# Stepwise substitutions in a minibinder against a NIPSNAP domain

The target is a NIPSNAP domain-containing protein, possibly represented here by a single domain. Its site combines a helical surface with neighbouring strands and loops, and presents both aromatic and charged side chains.

Target sequence: MFYMIEFDQKPGVKRTQVAEAYQRFADHFAKALPQFKLVGLFSRDLYVGHRPQYMALWEFSAYADLDAWEKLWTTDEEGRRLAQELSDLAQDWDAKVMTKLL

Starting binder sequence: SQKKVKKELKKFLKALRKVNPKKARKLKRFAKKNLKKVTKEVLADARAFYHSVMMATMNKKVEKAFRKFLKALKKAIS

Structure prediction before any mutation:
């Protein structure tokens, strides 16, 4: 099962700023939520038409693993700080749970 | 338990509408499509929706309202 997170950078923000902030966020959650593994952060090279500019893909095993992520949002001050750093660089957030068919 | 889901949804919508009207409209559409039968998939989609809200708007009143809504969804799973 996959957790797909989409967003755009804010005006004036550089790709390297987004990548570095997301890496710090992901490094923290690799320790705090080992049930979630970052597959990657992707950005569009040739943007044509539609958002998102960025997509982060996380792999997890079961719906119950989402309970752990949700509880961590309320208790993990460092995770919230790192999320705020991302929120300062980005906009138009969306998130989806995806099933691998093949 | 459907009565409780609707009650907590109204509270969550009210809280979210004050800080993010666009996400509140999305929540209303989500509820229309999904809350007739609350499944594990519906619960997962609600959590994903909330992730996008948290990243856009880190607001404690919205978080509390979501948690009550989530609790109601968990009890309504069939």
């Amino acid at each position: 099962m996959f957790y797909m997170i989409e967003f755009d950078q804010k005006p004036g923000v550089k790709r390297t700023q987004v990548a570095e902030a997301y890496q710090r966020f992901a490094d923290h959650f690799a320790k705090a939520l080992p049930q979630f593994k970052l597959v990657g952060l992707f950005s569009r090279d040739l943007y044509v038409g539609h958002r998102p500019q960025y997509m982060a893909l996380w792999e997890f095993s079961a719906y119950a693993d989402l309970d752990a992520w949700e509880k961590l949002w309320t208790t993990d001050e460092e995770g919230r700080r790192l999320a705020q750093e991302l929120s300062d660089l980005a906009q138009d957030w969306d998130a989806k749970v995806m099933t691998k068919l093949l | 338990s459907q009565k409780k889901v609707k009650k907590e949804l109204k509270k969550f919508l009210k809280a979210l509408r004050k800080v993010n009207p666009k996400k509140a409209r999305k929540l209303k559409r989500f509820a229309k499509k999904n809350l007739k039968k609350v499944t594990k998939e519906v619960l997962a989609d609600a959590r994903a929706f909330y992730h996008s809200v948290m990243m856009a708007t880190m607001n404690k009143k919205v978080e509390k309202a979501f948690r009550k809504f989530l609790k109601a969804l968990k009890k309504a799973i069939s």

The 78-residue binder initially lays helix 3 across the site, from target Tyr63 past Trp69 and Trp73 to Trp93, with further contacts from helices 2 and 4 and a loop. Each step modifies the incumbent, the best design so far. All structures and changes in binding described here come from prediction, not experiment.

## Helix 4 and the aromatic centre

Step 1 changes binder phenylalanine 66 to arginine, after which the complex is predicted to be less stable. Phe66, in helix 4, rests against target Glu70. Arginine could in principle pair with that acid, but the variant has no reliably modelled placement, so the structural cause is unresolved. The starting design stays.

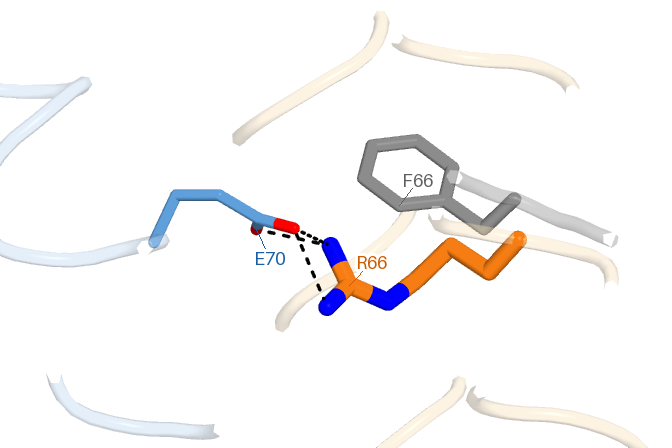
Binder phenylalanine 66 (gray) to arginine (orange), with target Glu70 (blue). Here and below, any dashes link polar atoms that lie close in one sampled model; only those that persist from model to model count as bonds in the text.

In step 2, the histidine 51 to isoleucine variant is predicted to engage the target more strongly than the incumbent does. In helix 3, His51 hydrogen-bonds to target Tyr3 and contacts Tyr3, Ile5, Trp69, Trp73 and Ala95. Isoleucine gives up the hydrogen bond and Trp73 but keeps the rest. Binder Tyr50 and Met54 now reach target Trp69, and binder Arg47 pairs with target Glu70. These gains may outweigh the losses, which include contacts made by binder Met55 and Glu63. Ile51 is carried forward.

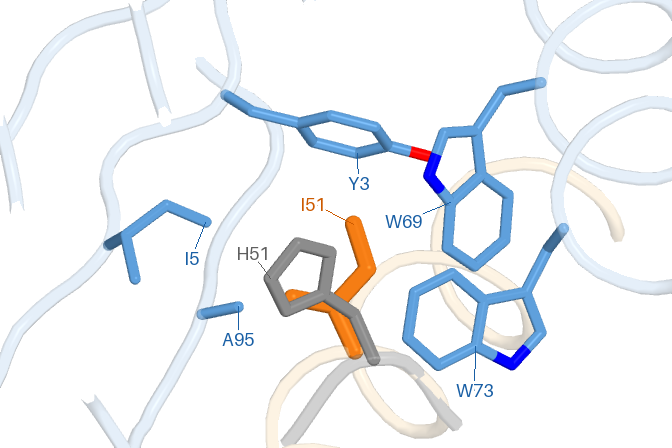
Histidine 51 to isoleucine, among target Tyr3, Ile5, Trp69, Trp73 and Ala95.

## Helix 3 and the following loop

For step 3, lysine 40 to glutamine, predicted affinity remains about that of the incumbent. Both side chains lie against target Tyr63 from the early part of helix 3, suggesting that this contact needs no positive charge. Binder Tyr50 and Met54 leave target Trp69 at no evident cost. The substitution is not adopted.

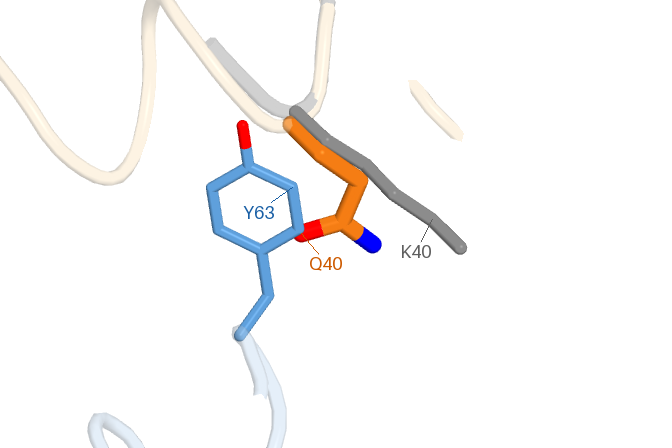
Lysine 40 to glutamine, beside target Tyr63.

Step 4, methionine 58 to isoleucine, seems to diminish predicted affinity sharply. From the loop after helix 3, Met58 touches target Trp73, Ala83 and Gln84, whereas isoleucine reaches only the last two. The shorter, branched side chain probably cannot follow this surface as flexible methionine does. Met58 stays.

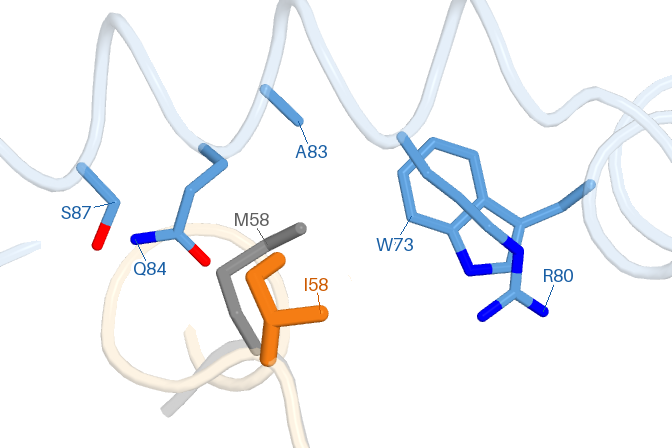
Methionine 58 to isoleucine, with target Trp73, Arg80, Ala83, Gln84 and Ser87.

Taken on its own, methionine 55 to asparagine in step 5 appears to disfavor modelled binding strongly. Late in helix 3, Met55 nestles against target Ala83, Leu86 and Trp93, and its backbone hydrogen-bonds to Ser87. The variant cannot be placed with confidence and is discarded. A short polar amide is presumably a poor match for this hydrophobic patch.

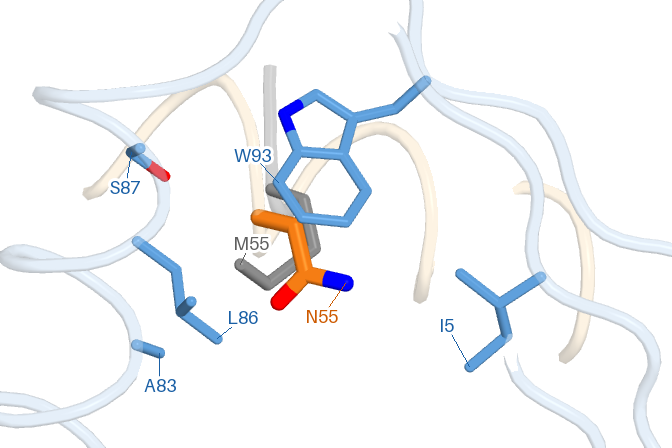
Methionine 55 to asparagine, with target Ile5, Ala83, Leu86, Ser87 and Trp93.

Following isoleucine 51 to glycine in step 6, the computed complex is less stable. Where Ile51 meets target Tyr3, Ile5, Trp69 and Ala95, glycine only grazes Tyr3 and Trp69. Binder Ala48 also loses target Ala95, and binder Tyr50 and Met54 lose Trp69. Removing the side chain likely leaves a gap and may loosen the helix, and the incumbent stands.

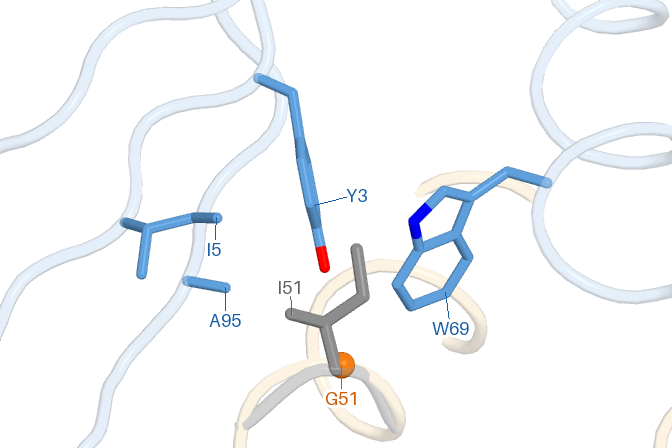
Isoleucine 51 to glycine, among target Tyr3, Ile5, Trp69 and Ala95.

The methionine 58 to tyrosine variant of step 7 is expected to engage the target far less strongly than the incumbent. No dependable arrangement emerges to compare with methionine's contacts to target Trp73, Ala83 and Gln84. Together with the isoleucine result, this suggests that the loop position suits a slender, flexible chain better than a branch or a ring. Met58 is again retained.

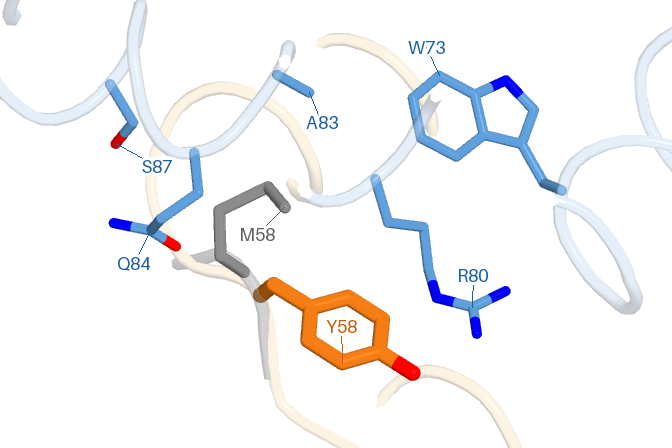
Methionine 58 to tyrosine, with target Trp73, Arg80, Ala83, Gln84 and Ser87.

For step 8, alanine 48 to glutamate, predicted affinity is greatly diminished. Ala48, in helix 3, fits against target strand residues Tyr3, Ala95 and Lys96. The variant's position on the target is uncertain, but a larger, charged group plausibly lacks both room and water here, despite the nearby lysine. Alanine remains.

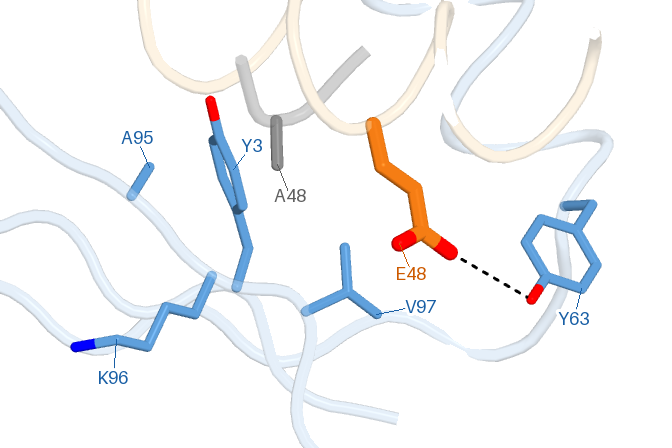
Alanine 48 to glutamate, with target Tyr3, Tyr63, Ala95, Lys96 and Val97.

## Helices 2 and 3 along the target's tryptophans

Step 9, lysine 26 to glutamine, seems to enhance predicted affinity. Lys26, in helix 2, only brushes target Asp94, and glutamine makes no persistent target contact. Elsewhere, binder Met58 gains target Ser87. The local contacts do not explain the improvement, which may be indirect. Gln26 joins Ile51 in the incumbent.

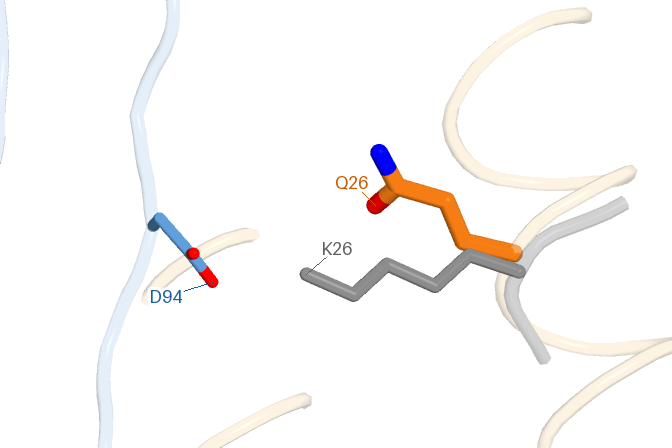
Lysine 26 to glutamine, near target Asp94.

Taken together in step 10, tyrosine 50 to leucine and isoleucine 51 to histidine appear to favor modelled binding strongly. Tyr50 contacts target Trp69 and Trp73, while leucine keeps only Trp73. The restored histidine trades target Ile5 and Ala95 for Trp73 and the hydrogen bond to Tyr3. Binder Lys23 gains a salt bridge to target Asp94, and binder Ala56 and Phe66 meet target Trp93 and Trp73, respectively. A likely repulsion between binder Lys60 and target Arg80 disappears, although binder Met54 and Lys74 lose target Trp69 and Asp67.

Since isoleucine outperforms histidine in step 2, the preference at position 51 may depend on its neighbours, but neither substitution can be credited alone. Both are carried forward with Gln26.

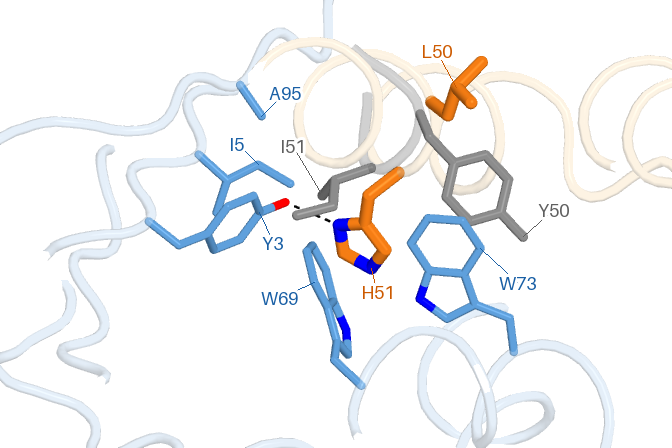
Tyrosine 50 to leucine and isoleucine 51 to histidine, with target Tyr3, Ile5, Trp69, Trp73 and Ala95.

Following lysine 22 to threonine and serine 52 to phenylalanine in step 11, the complex is predicted to be much less stable. Lys22, in helix 2, pairs with target Asp92 while lying near the like-charged Arg51. Ser52, in helix 3, sits against target Trp93 and Asp94. The variant yields no trustworthy binding geometry and is set aside. Crowding by the ring, loss of the salt bridge, or both could be responsible.

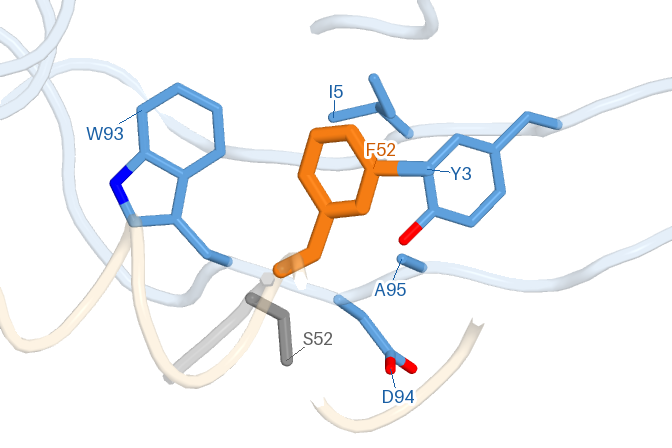
Serine 52 to phenylalanine, with target Tyr3, Ile5, Trp93, Asp94 and Ala95.

In step 12, the variant combining phenylalanine 49 to glutamine and alanine 56 to tryptophan is computed to engage the target far more weakly. Phe49 scarcely reaches target Asp94 and Ala95, whereas glutamine hydrogen-bonds to Asp94 and the Ala95 backbone. Tryptophan, like Ala56, touches target Trp93. However, binder Leu50 and His51 lose target Trp73, binder Met58 loses Ser87, and binder Arg67 approaches the target's positive Arg80. The new bonds apparently cannot offset these changes, and the pair is dropped.

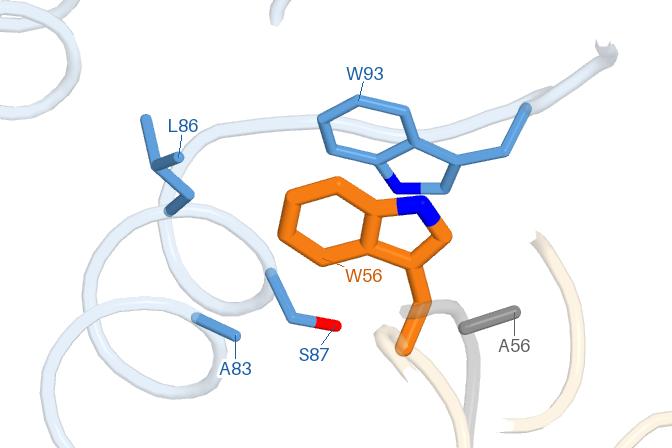
Alanine 56 to tryptophan, with the old binder overlaid on the new pose beside target Ala83, Leu86, Ser87 and Trp93.

For step 13, alanine 56 to methionine alone, predicted affinity falls far below the incumbent's. Contact with target Trp93 persists and binder Ala44 gains target Val97, but binder Leu50 loses target Trp73, and binder Met58 loses Arg80 and Ser87. The resemblance to step 12 suggests that bulk at this end of helix 3 unseats neighbouring residues. Ala56 stays.

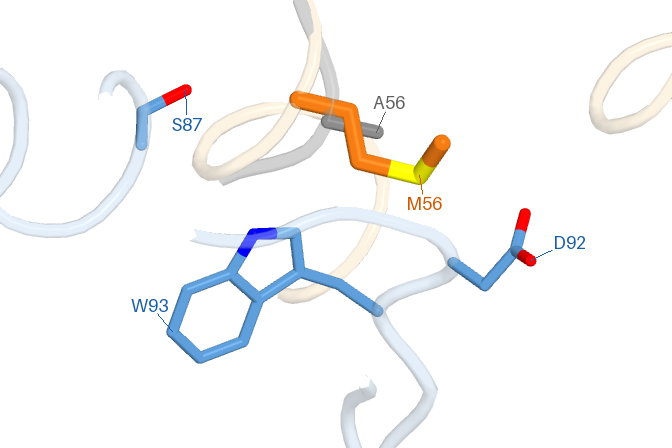
Alanine 56 to methionine, beside target Ser87, Asp92 and Trp93.

## The acidic flanks and the surface around target Trp73

Step 14, lysine 74 to arginine, seems to diminish computed affinity severely. Either residue forms a salt bridge from helix 4 to target Glu70. Yet binder Lys23 loses its pairing with target Asp94, and binder Leu50 and Phe66 both leave target Trp73. The broader arginine head may shift the binder even though charge is conserved. Lysine is kept.

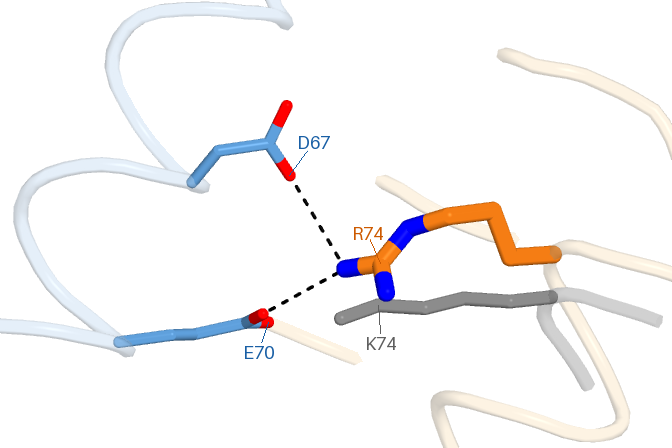
Lysine 74 to arginine, near target Asp67 and Glu70.

Taken as a pair in step 15, serine 52 to asparagine and alanine 56 to glutamate appear to disfavor predicted binding heavily. Asn52 keeps serine's contacts and adds a hydrogen bond to the target Ala95 backbone. Glu56 exchanges alanine's packing for hydrogen bonds to the backbone of target Asp92 and Trp93, bringing its charge close to that of Asp92. Binder His51 gains target Ile5 and Ala95, but binder Lys23, Ala48 and Leu50 lose target Asp94, Lys96 and Trp73, respectively. Repulsion and added bulk may both contribute, and neither substitution is kept.

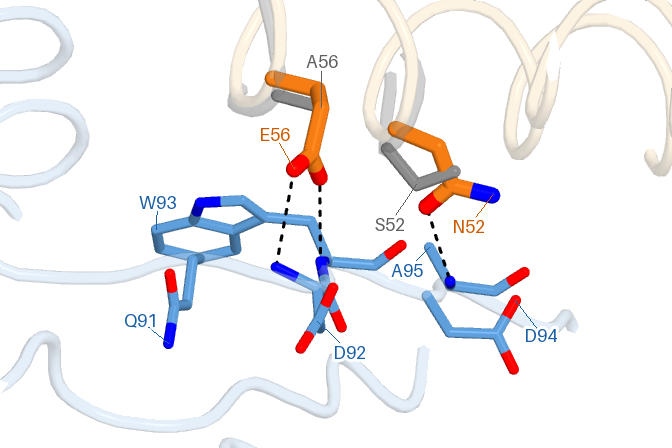
Serine 52 to asparagine and alanine 56 to glutamate, with target Gln91, Asp92, Trp93, Asp94 and Ala95.

Following phenylalanine 66 to glutamine in step 16, the modelled complex is about equally stable. Phe66 leans on target Trp73 in the incumbent, while glutamine makes only glancing contact. The ring therefore seems dispensable, and the step 1 result may reflect arginine's charge or size, albeit in a different background. The incumbent is unchanged.

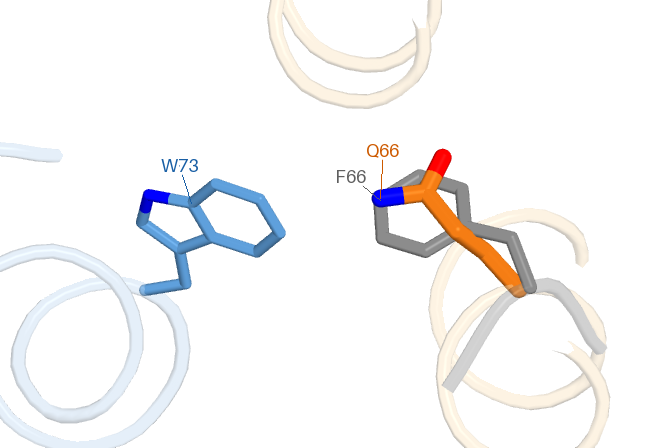
Phenylalanine 66 to glutamine, beside target Trp73.

In step 17, the variant with histidine 51 to glutamine and methionine 54 to phenylalanine is predicted to engage the target much less strongly. Gln51 still touches target Tyr3 and Trp69, but hydrogen-bonds to Trp69 and Trp73 instead of Tyr3. Phe54 gives up methionine's contact with target Trp73 and merely skims Arg80 and Ala83. The salt bridge from binder Lys23 to target Asp94 also breaks. Poorer packing around Trp73 is a plausible cause, though the two effects cannot be separated. The pair is rejected.

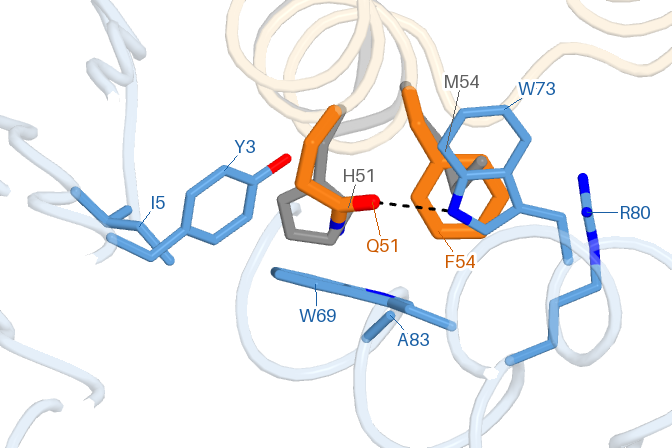
Histidine 51 to glutamine and methionine 54 to phenylalanine, with target Tyr3, Ile5, Trp69, Trp73, Arg80 and Ala83.

## The interface as a whole

The best design is that of step 10, which has a confidently modelled interface and is predicted to bind far better than the start. Its net substitutions are lysine 26 to glutamine and tyrosine 50 to leucine, position 51 having returned to histidine.

Final binder sequence: SQKKVKKELKKFLKALRKVNPKKARQLKRFAKKNLKKVTKEVLADARAFLHSVMMATMNKKVEKAFRKFLKALKKAIS

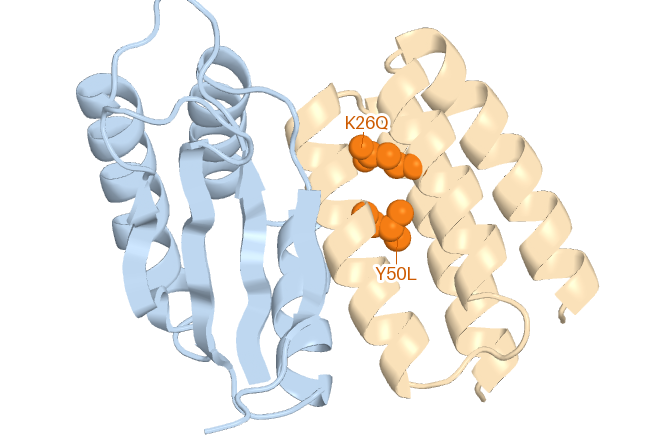
The final complex, with the target pale blue, the binder pale orange and the side chains that differ from the start as orange spheres.

The predictions favor a binder whose helix 3 fits closely against the target's aromatic residues. At the centre, they prefer binder Leu50 paired with His51, which together with Met54 cover target Trp73 while the histidine hydrogen-bonds to target Tyr3. Isoleucine serves at position 51 alongside binder Tyr50, whereas glycine does poorly. Flexible methionines are favored at binder positions 55 and 58, and small residues at 48 and 56, probably also at 52, which is varied only in pairs.

At the binder's edges, the predictions favor glutamine over lysine at 26 and lysine over arginine at 74, and tolerate glutamine at 40 and 66. The preferred design also pairs binder Lys22 and Lys23 with target Asp92 and Asp94. On the binder, the predictions argue against glutamate at 48, asparagine at 55, bulk at 56, a branch or ring at 58 and arginine at 66, and against added hydrogen bonds that come at the expense of packing on target Trp73.